Scientist: The target is an SCP domain-containing protein from Capnocytophaga.

Its sequence is: MYKFFLTLILASGLMGGHQASNVFCQNRAVITQSKHLYDSEVRSLSLAQLQTIMIDYINSIRKKHKLPPYTIFDHPLAQEHSKYLFESGKDKELDWNDHFDAEGKSIFWRMKATKIRFKDVGENIVTVPPGATVRQLVDAWMESTMGHREALLSTEYKQVIIGHHPGSNNVVLDLVTLDDEK

The starting nanobody is: DVQLVESGGGLVQPGGSLRLSCAASGFTVSSYDMSWFRQAPGKEREFIGAILSRGGTTYYAVSEKGRFTISRDNSKNTLYLQMNSLRPEDTAVYYCAALSADYPGGYVRYTLYWGQGTLVTVSS

Here is the predicted structure of the unmutated complex.
């Protein structure tokens, strides 16, 4: 289970007690200068920024394992499921049931409803506490013994769909191989 | 041994009705999402509908709406497809399939396990 600390910004300026504003500016500049793109907070990103940064980090890991990169499939499916999990309250503590929507549809049936042809499909879901970074979420999947690592290192998928509803406690990663159009 | 065996196919007149059966062995049909597909000559395999293990909800492709009904009989471990108002365009090999899930938890991979199919011909 991940613990995230949000106290890094709050500790400055206490000695002497008076003029904290310059210390806060310096602390923000130092934090900004040391921040790698992967250390961006998920909740501060637009969906497009999140997708770009997350796939780049996943693909950097895949390159180290000599695997071809995943590509983004631009589709609202993962975003819609992230929204469902948030609105239903299910993303407070994620479990197996979070792979199903209100009608009991898995990602397989949600894909079928789109009429998009596909060969393979899977789904990863992760908790997004306040302050969680892209690196922290992907590393959580990579450290998992519950199959999440295998999804990121798979040879069965070619595309991903990434979703995060604003303010939610979840990111949904759908993994697919689309069928070629004739 | 996991097995899906379709039956009930045959020749039927336009406007007729037919009920297909899919007998399952080696697993319990109520524990899996069960589905029907068809493949017309020279075409790709087409989704018809499914009955979901969670809540028993049925879900149909838009094109079939109102003519086909999916059901199951858990006591016989059998899935059914009732087809009404049949047309020549419904001529196809009909397949049942079970949706298997490989990994529990926060990651799930889904694959279909297929039956061998039964031929339905709609012709005068």
């Amino acid at each position: 289970m991940y613990k995230f600390f949000l106290t890094l910004i709050l500790a400055s300026g206490l000695m002497g007690g008076h003029q904290a504003s310059n210390v806060f500016c310096q602390n923000r500049a130092v934090i900004t200068q040391s921040k790698h793109l992967y250390d961006s907070e998920v909740r501060s990103l637009s969906l497009a920024q999140l997708q770009t940064i997350m796939i780049d980090y996943i693909n950097s890991i895949r390159k180290k394992h000599k695997l071809p990169p995943y590509t983004i499939f631009d589709h609202p499916l993962a975003q819609e499921h992230s929204k469902y999990l948030f609105e239903s309250g299910k993303d407070k503590e994620l479990d197996w049931n979070d792979h199903f929507d209100a009608e009991g549809k898995s990602i397989f049936w949600r894909m079928k409803a789109t009429k998009i042809r596909f060969k393979d499909v899977g789904e990863n879901i992760v908790t997004v506490p306040p302050g969680a970074t892209v690196r922290q979420l992907v590393d959580a999947w990579m450290e998992s013994t519950m199959g999440h690592r295998e999804a990121l290192l798979s040879t069965e998928y070619k595309q991903v769909i990434i979703g995060h509803h604003p303010g939610s406690n979840n990111v949904v990663l759908d993994l697919v191989t689309l069928d070629d159009e004739k | 041994d996991v097995q899906l065996v379709e039956s009930g196919g045959g020749l039927v007149q336009p406007g007729g009705s037919l009920r297909l059966s899919c007998a399952a062995s080696g697993f319990t049909v109520s524990s899996y999402d069960m589905s029907w597909f068809r493949q017309a000559p020279g075409k790709e395999r087409e989704f018809i509908g499914a009955i979901l293990s969670r809540g028993g909800t049925t879900y149909y492709a838009v094109s079939e709406k109102g003519r086909f009904t999916i059901s199951r009989d858990n006591s016989k471990n059998t899935l059914y497809l009732q087809m009404n108002s049949l047309r020549p365009e419904d001529t196809a090999v009909y397949y049942c399939a079970a949706l298997s899930a490989d990994y529990p938890g926060g990651y799930v991979r889904y694959t279909l396990y297929w039956g061998q199919g039964t031929l339905v011909t709609v012709s005068s």

All structures and outcomes here are a model's predictions, plausible but never measured.

What happens with P104S/Y107V, both in the binder's CDR3?

Colleague: Pro104 has no lasting contact, while Tyr107 lies against the target's Asn124, Gly147, His148 and Ala151 and hydrogen-bonds to its Tyr157. Predicted binding is greatly improved, and this design becomes the current lead. Ser104 hydrogen-bonds to the backbone of target Met146, and Val107 still meets Asn124, Gly147 and His148. The binder's Ala101 and Tyr103 also reach target Trp96. Removing proline may let the loop settle differently, but neither swap is tested alone.

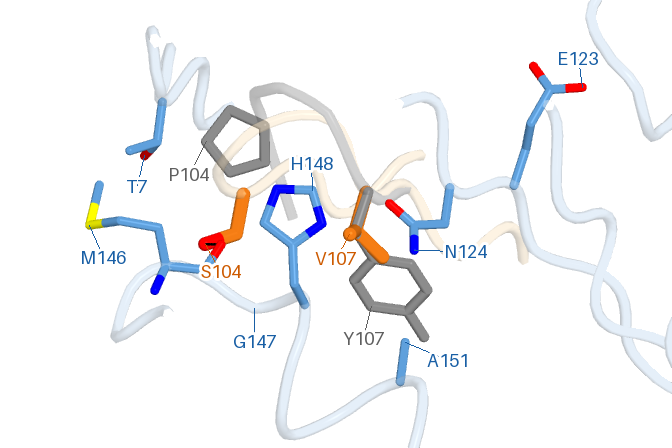
P104S/Y107V near target Asn124, Met146 and His148, with old side chains gray, new ones orange and target residues blue. In every panel, a dashed line is a polar contact in that particular model; the text goes by what most predictions agree on, which may be fewer bonds.

Scientist: How about G106R in the same loop?

Colleague: Gly106 uses its backbone to hydrogen-bond with target His99 and Ile125. The design ranks far lower than the current lead, and the model cannot place it reliably. Where the backbone lies this close, arginine probably has too little room.

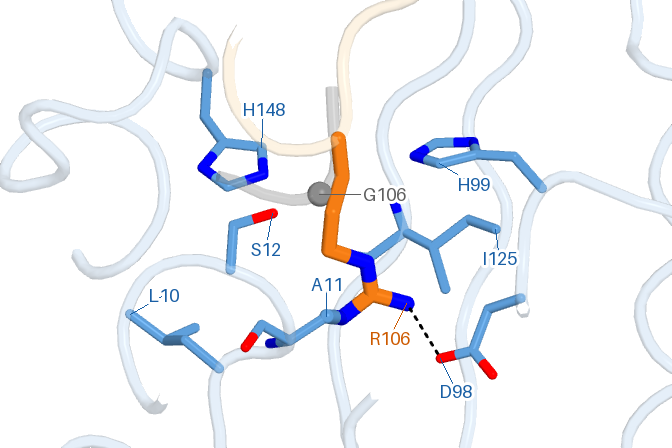
G106R beside target His99, Ile125 and His148.

Scientist: And R54Y/Y110R, in CDR2 and CDR3?

Colleague: Arg54 hydrogen-bonds to target Asn97 and rests on Phe100. Tyr110 covers the target's Ser106, Ile107, Phe108 and Val121, pairing backbones with Val121. This design is much less likely to bind, by the model, and has no dependable pose. A charge on that largely nonpolar patch could be costly, though either swap may be responsible.

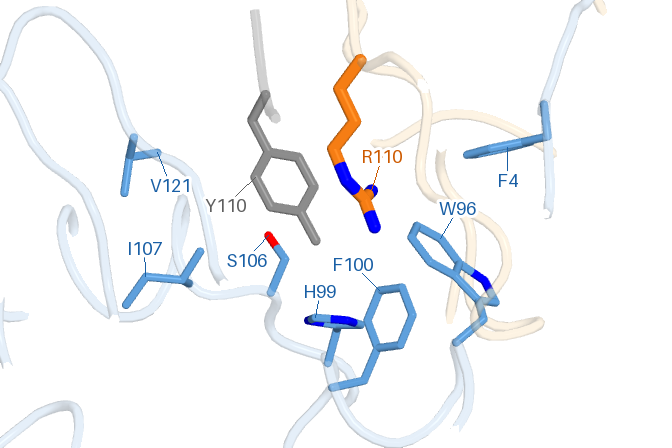
Y110R laid onto the earlier pose, near target Ser106, Ile107 and Val121.

Scientist: What does R54K/V108F do?

Colleague: It replaces that same arginine along with CDR3's Val108, which nestles against target Trp96, His99 and Glu123 and pairs backbones with Glu123. Predicted binding is sharply reduced, and no clear complex emerges. Phenylalanine may crowd the valine's site, or lysine may miss arginine's contacts.

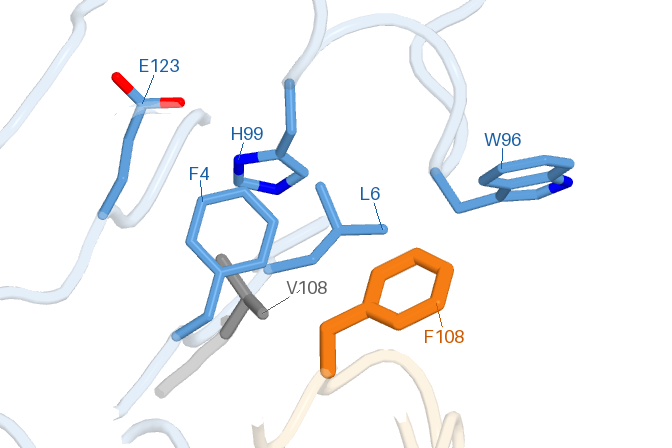
V108F among target Trp96, His99 and Glu123.

Scientist: What about A101G in CDR3?

Colleague: Ala101 touches target Trp96. The design scores far below the current lead, with its placement uncertain. Glycine removes the methyl group and frees the backbone, so the loop may hold its shape less well.

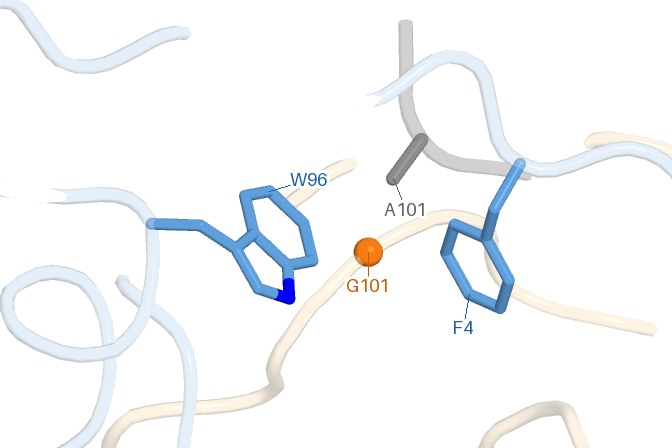
A101G laid onto the earlier pose, beside target Trp96.

Scientist: How does D33I in CDR1 fare?

Colleague: Asp33 lies against target Trp109 and hydrogen-bonds to it. The design is expected to be a much weaker binder, and the model finds no convincing fit. Isoleucine could cover a tryptophan ring, but its side chain cannot accept a hydrogen bond, which may be what matters here.

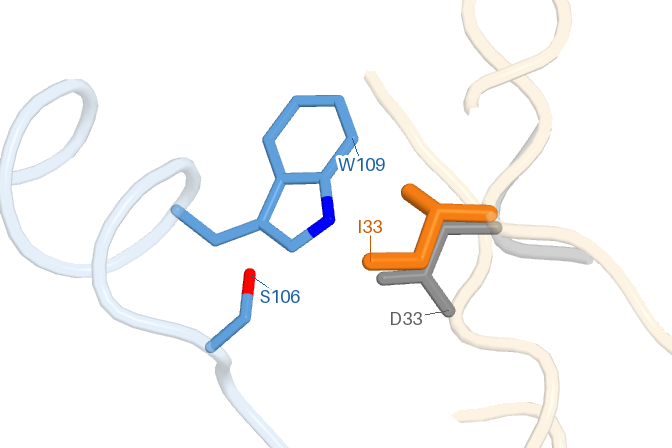
D33I laid onto the earlier pose, near target Ser106 and Trp109.

Scientist: And V108T by itself?

Colleague: Val108 sits against target Trp96, His99 and Glu123. With threonine, the design ranks far lower. Thr108 only grazes target Val121, Gly122 and Tyr157, while binder Phe47 and Ala101 lose their contacts with target Lys112 and Trp96, respectively. Threonine has nearly valine's shape, with a hydroxyl replacing a methyl, so the site seems to prefer a nonpolar group.

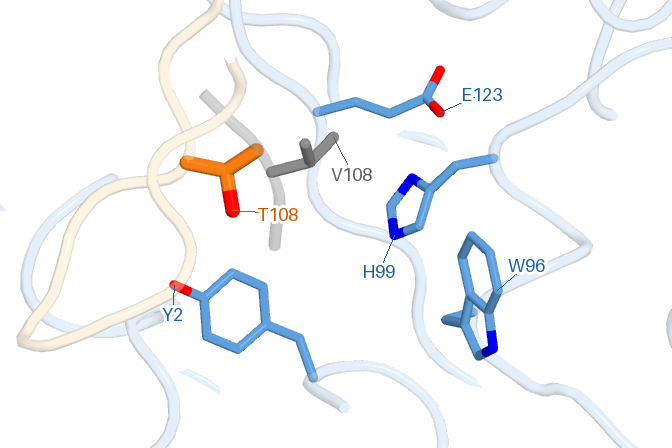
V108T with target Trp96, His99 and Glu123.

Scientist: What comes of S31G/V107A?

Colleague: Ser31 in CDR1 has no regular partner, and Val107 contacts target Asn124, Gly147 and His148. Predicted binding is greatly reduced. Gly31 also lacks a partner, and Ala107 merely brushes the surface. The binder shifts, losing Ala101's contact and Tyr103's hydrogen bond with target Trp96. Alanine may be too small to brace the loop, although the glycine could contribute.

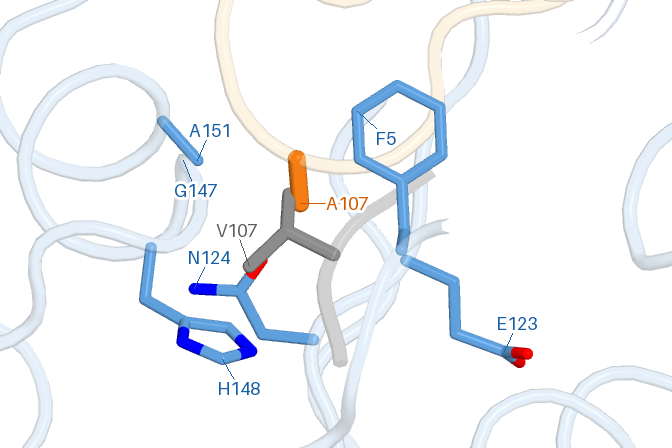
V107A near target Asn124, Gly147 and His148.

Scientist: How about T57V/G105N?

Colleague: Thr57 in CDR2 skims target Glu103, and the backbone of Gly105 in CDR3 hydrogen-bonds to target His148. The pair scores far below the current lead and yields no trustworthy pose. The loop may need glycine's freedom to turn here, but the two effects can't be separated.

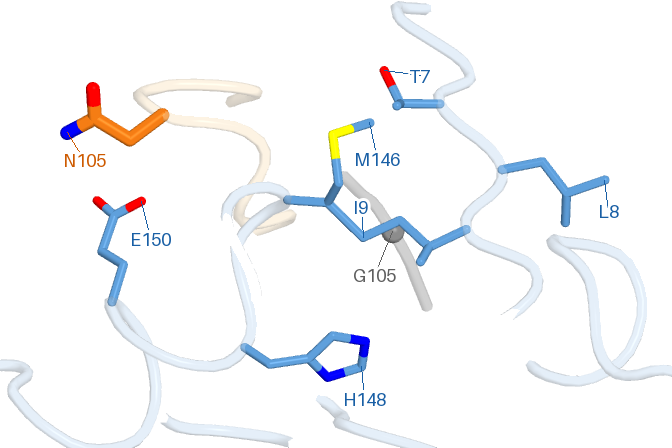
G105N laid onto the earlier pose, near target Met146, His148 and Glu150.

Scientist: What about G106S/V107Y?

Colleague: Gly106 makes backbone hydrogen bonds to target His99 and Ile125, and Val107 meets Asn124, Gly147 and His148. This design ranks higher and becomes the current lead. Binder Ser106 keeps both bonds and adds others to target His148 and the Ile125 backbone. The restored Tyr107 spreads across target Asn124, Gly147, Glu150, Ala151 and Leu175 and hydrogen-bonds to Tyr157. Together these gains seem to outweigh the loss of Ala101's contact with target Trp96 and of the hydrogen bonds from binder Tyr103 and Gly105.

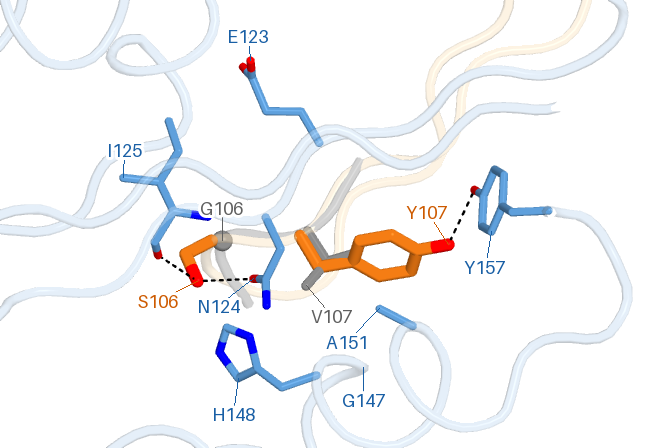
G106S/V107Y among target Ile125, His148, Ala151 and Tyr157.

Scientist: And R54Y/V108D?

Colleague: Arg54 still engages target Asn97 and Phe100, while Val108 touches target His99 and pairs backbones with Glu123. By the model, the design is far less likely to bind, and its position is unresolved. Burying aspartate near a glutamate is probably unfavorable, though Tyr54 may share the blame.

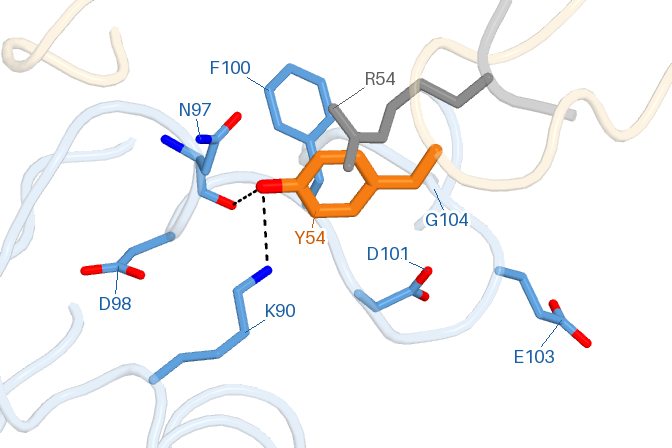
R54Y near target Asn97 and Phe100.

Scientist: What happens with L99I/S104R in CDR3?

Colleague: Leu99 rests on target Phe108 and Trp109, and Ser104 hydrogen-bonds to the target backbone at Met146 and Gly147. Predicted binding is much reduced, with no reliable arrangement found. Isoleucine's earlier branching may fit the rings poorly, or arginine may be too long to replace serine's close bonds.

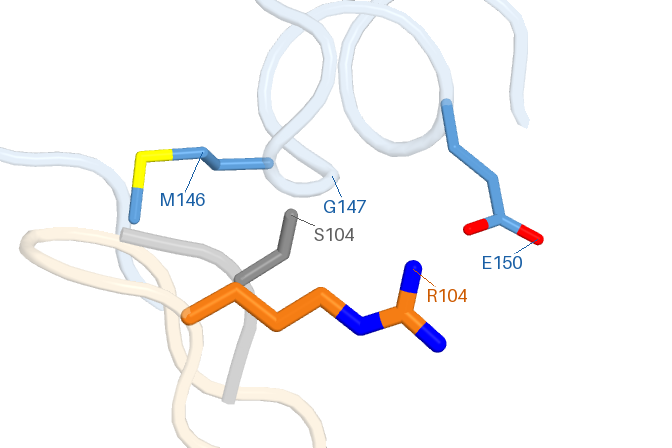
S104R beside target Met146, Gly147 and Glu150.

Scientist: And L99Y alone?

Colleague: This replaces the same leucine on target Phe108 and Trp109. The design ranks far lower, and the model cannot settle on a pose. That suggests a space suited to leucine, too snug for a larger ring with a polar tip.

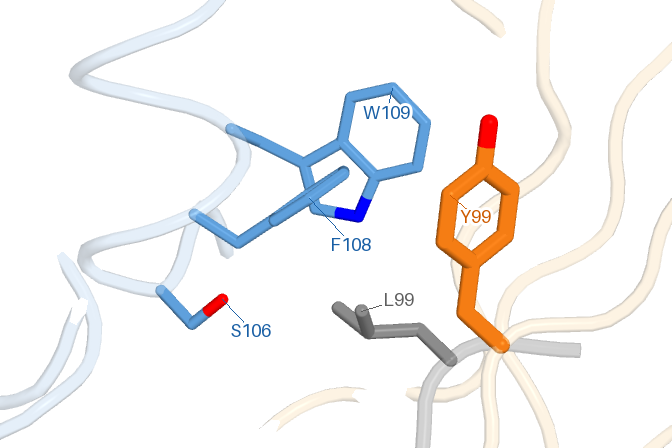
L99Y next to target Phe108 and Trp109.

Scientist: How does S106Q/Y107N do?

Colleague: Binder Ser106 hydrogen-bonds with target His99, Ile125 and His148, and Tyr107 covers the patch around target Ala151 while bonding to Tyr157. A far weaker binder is expected, and no credible complex appears. Glutamine may overfill serine's space, while asparagine offers much less surface than tyrosine.

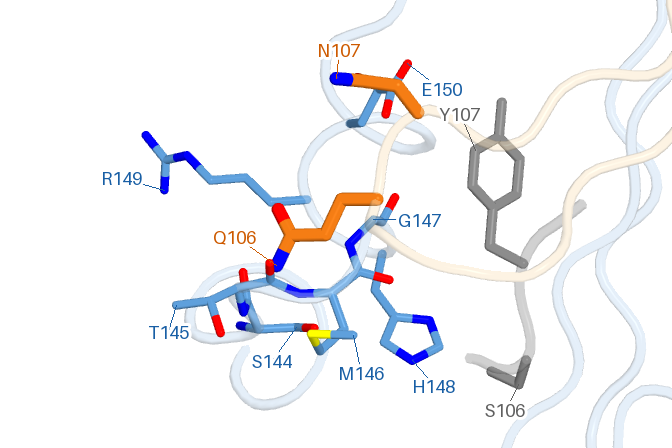
S106Q/Y107N laid onto the earlier pose, near target Gly147, His148 and Glu150.

Scientist: What about Y103R in CDR3?

Colleague: Tyr103 leans on target Trp96 and His99. The design scores above the current lead and takes its place. Arg103 keeps the Trp96 contact, and Ala101 regains its own. Binder Ser104 gains a hydrogen bond to target Glu150 and loses the one to Gly147, while binder Ser106 adds a backbone bond with target Met146. Arginine can lie favorably against an aromatic ring, but the benefit may also come from the loop's adjustment.

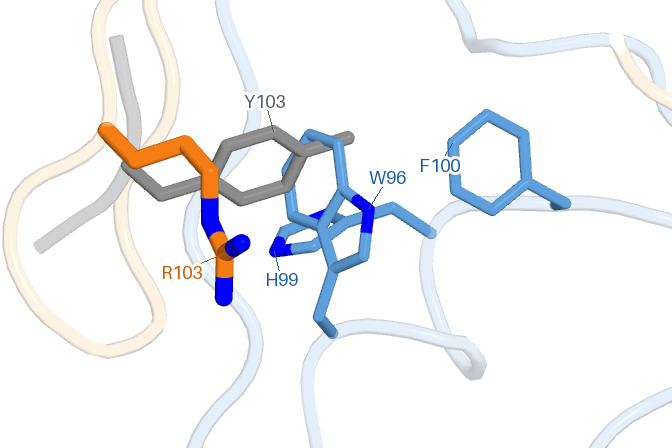
Y103R beside target Trp96, His99 and Phe100.

Scientist: What does V108K do?

Colleague: Val108 fits against target Trp96, His99 and Glu123, with its backbone bond to Glu123. Lysine leaves the design much less likely to bind, by the model, and without a well-defined pose. Despite the nearby glutamate, a long, charged side chain apparently doesn't suit this compact site.

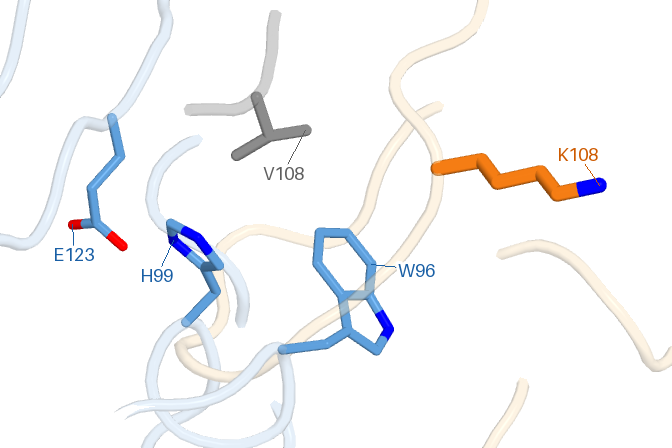
V108K laid onto the earlier pose, among target Trp96, His99 and Glu123.

Scientist: And G105S/V108F?

Colleague: Gly105 lightly touches target Met146, and Val108 has those same partners. The design scores far below the current lead, and its placement is doubtful. Crowding by phenylalanine would fit both designs that carry it, but each includes another swap.

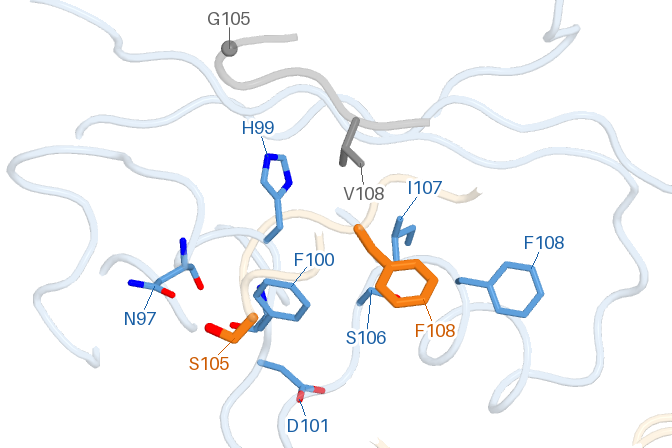
G105S/V108F laid onto the earlier pose, with target Asn97, His99 and Phe100.

Scientist: Which design is best overall?

Colleague: The current lead, which differs from the start by Y103R/P104S/G106S, with position 107 back to tyrosine. Its predicted binding is greatly improved over the starting nanobody's.

Its sequence is: DVQLVESGGGLVQPGGSLRLSCAASGFTVSSYDMSWFRQAPGKEREFIGAILSRGGTTYYAVSEKGRFTISRDNSKNTLYLQMNSLRPEDTAVYYCAALSADRSGSYVRYTLYWGQGTLVTVSS

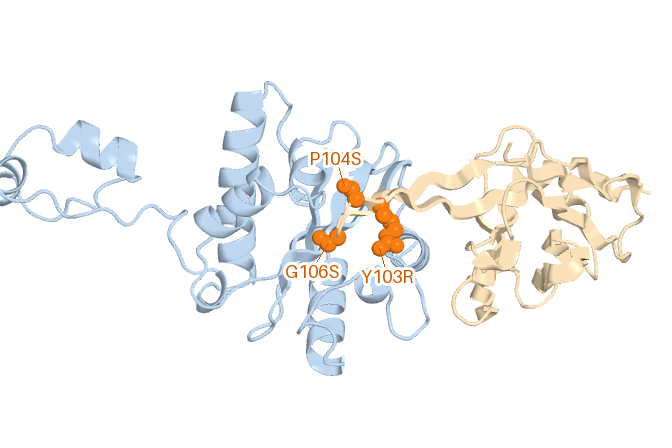
The final complex, with the target pale blue, the binder pale orange and side chains that differ from the start as orange spheres.

Scientist: So what does this target want from a binder?

Colleague: The predictions favor a CDR3 that lies close enough to pair backbones with the target, through binder positions 106, 108 and 110. They favor small hydrogen-bonding serines at 104 and 106 and a compact, nonpolar valine at 108. Arginine is preferred over tyrosine at 103, against target Trp96. Tyrosines at 107 and 110 supply broad contact, although valine at 107 also appears in an improved design. Around target Phe108 and Trp109, the model favors binder Leu99 for packing and Asp33 for its hydrogen bond. Binder Arg54 reaches target Asn97 and Phe100, but is never changed alone.

The predictions argue against polar or charged side chains at 108, arginine at 106, tyrosine at 99, glycine at 101 and isoleucine at 33. Adding bulk at 108, putting alanine or asparagine at 107 and replacing Gly105 also look risky, though that evidence comes only from paired swaps.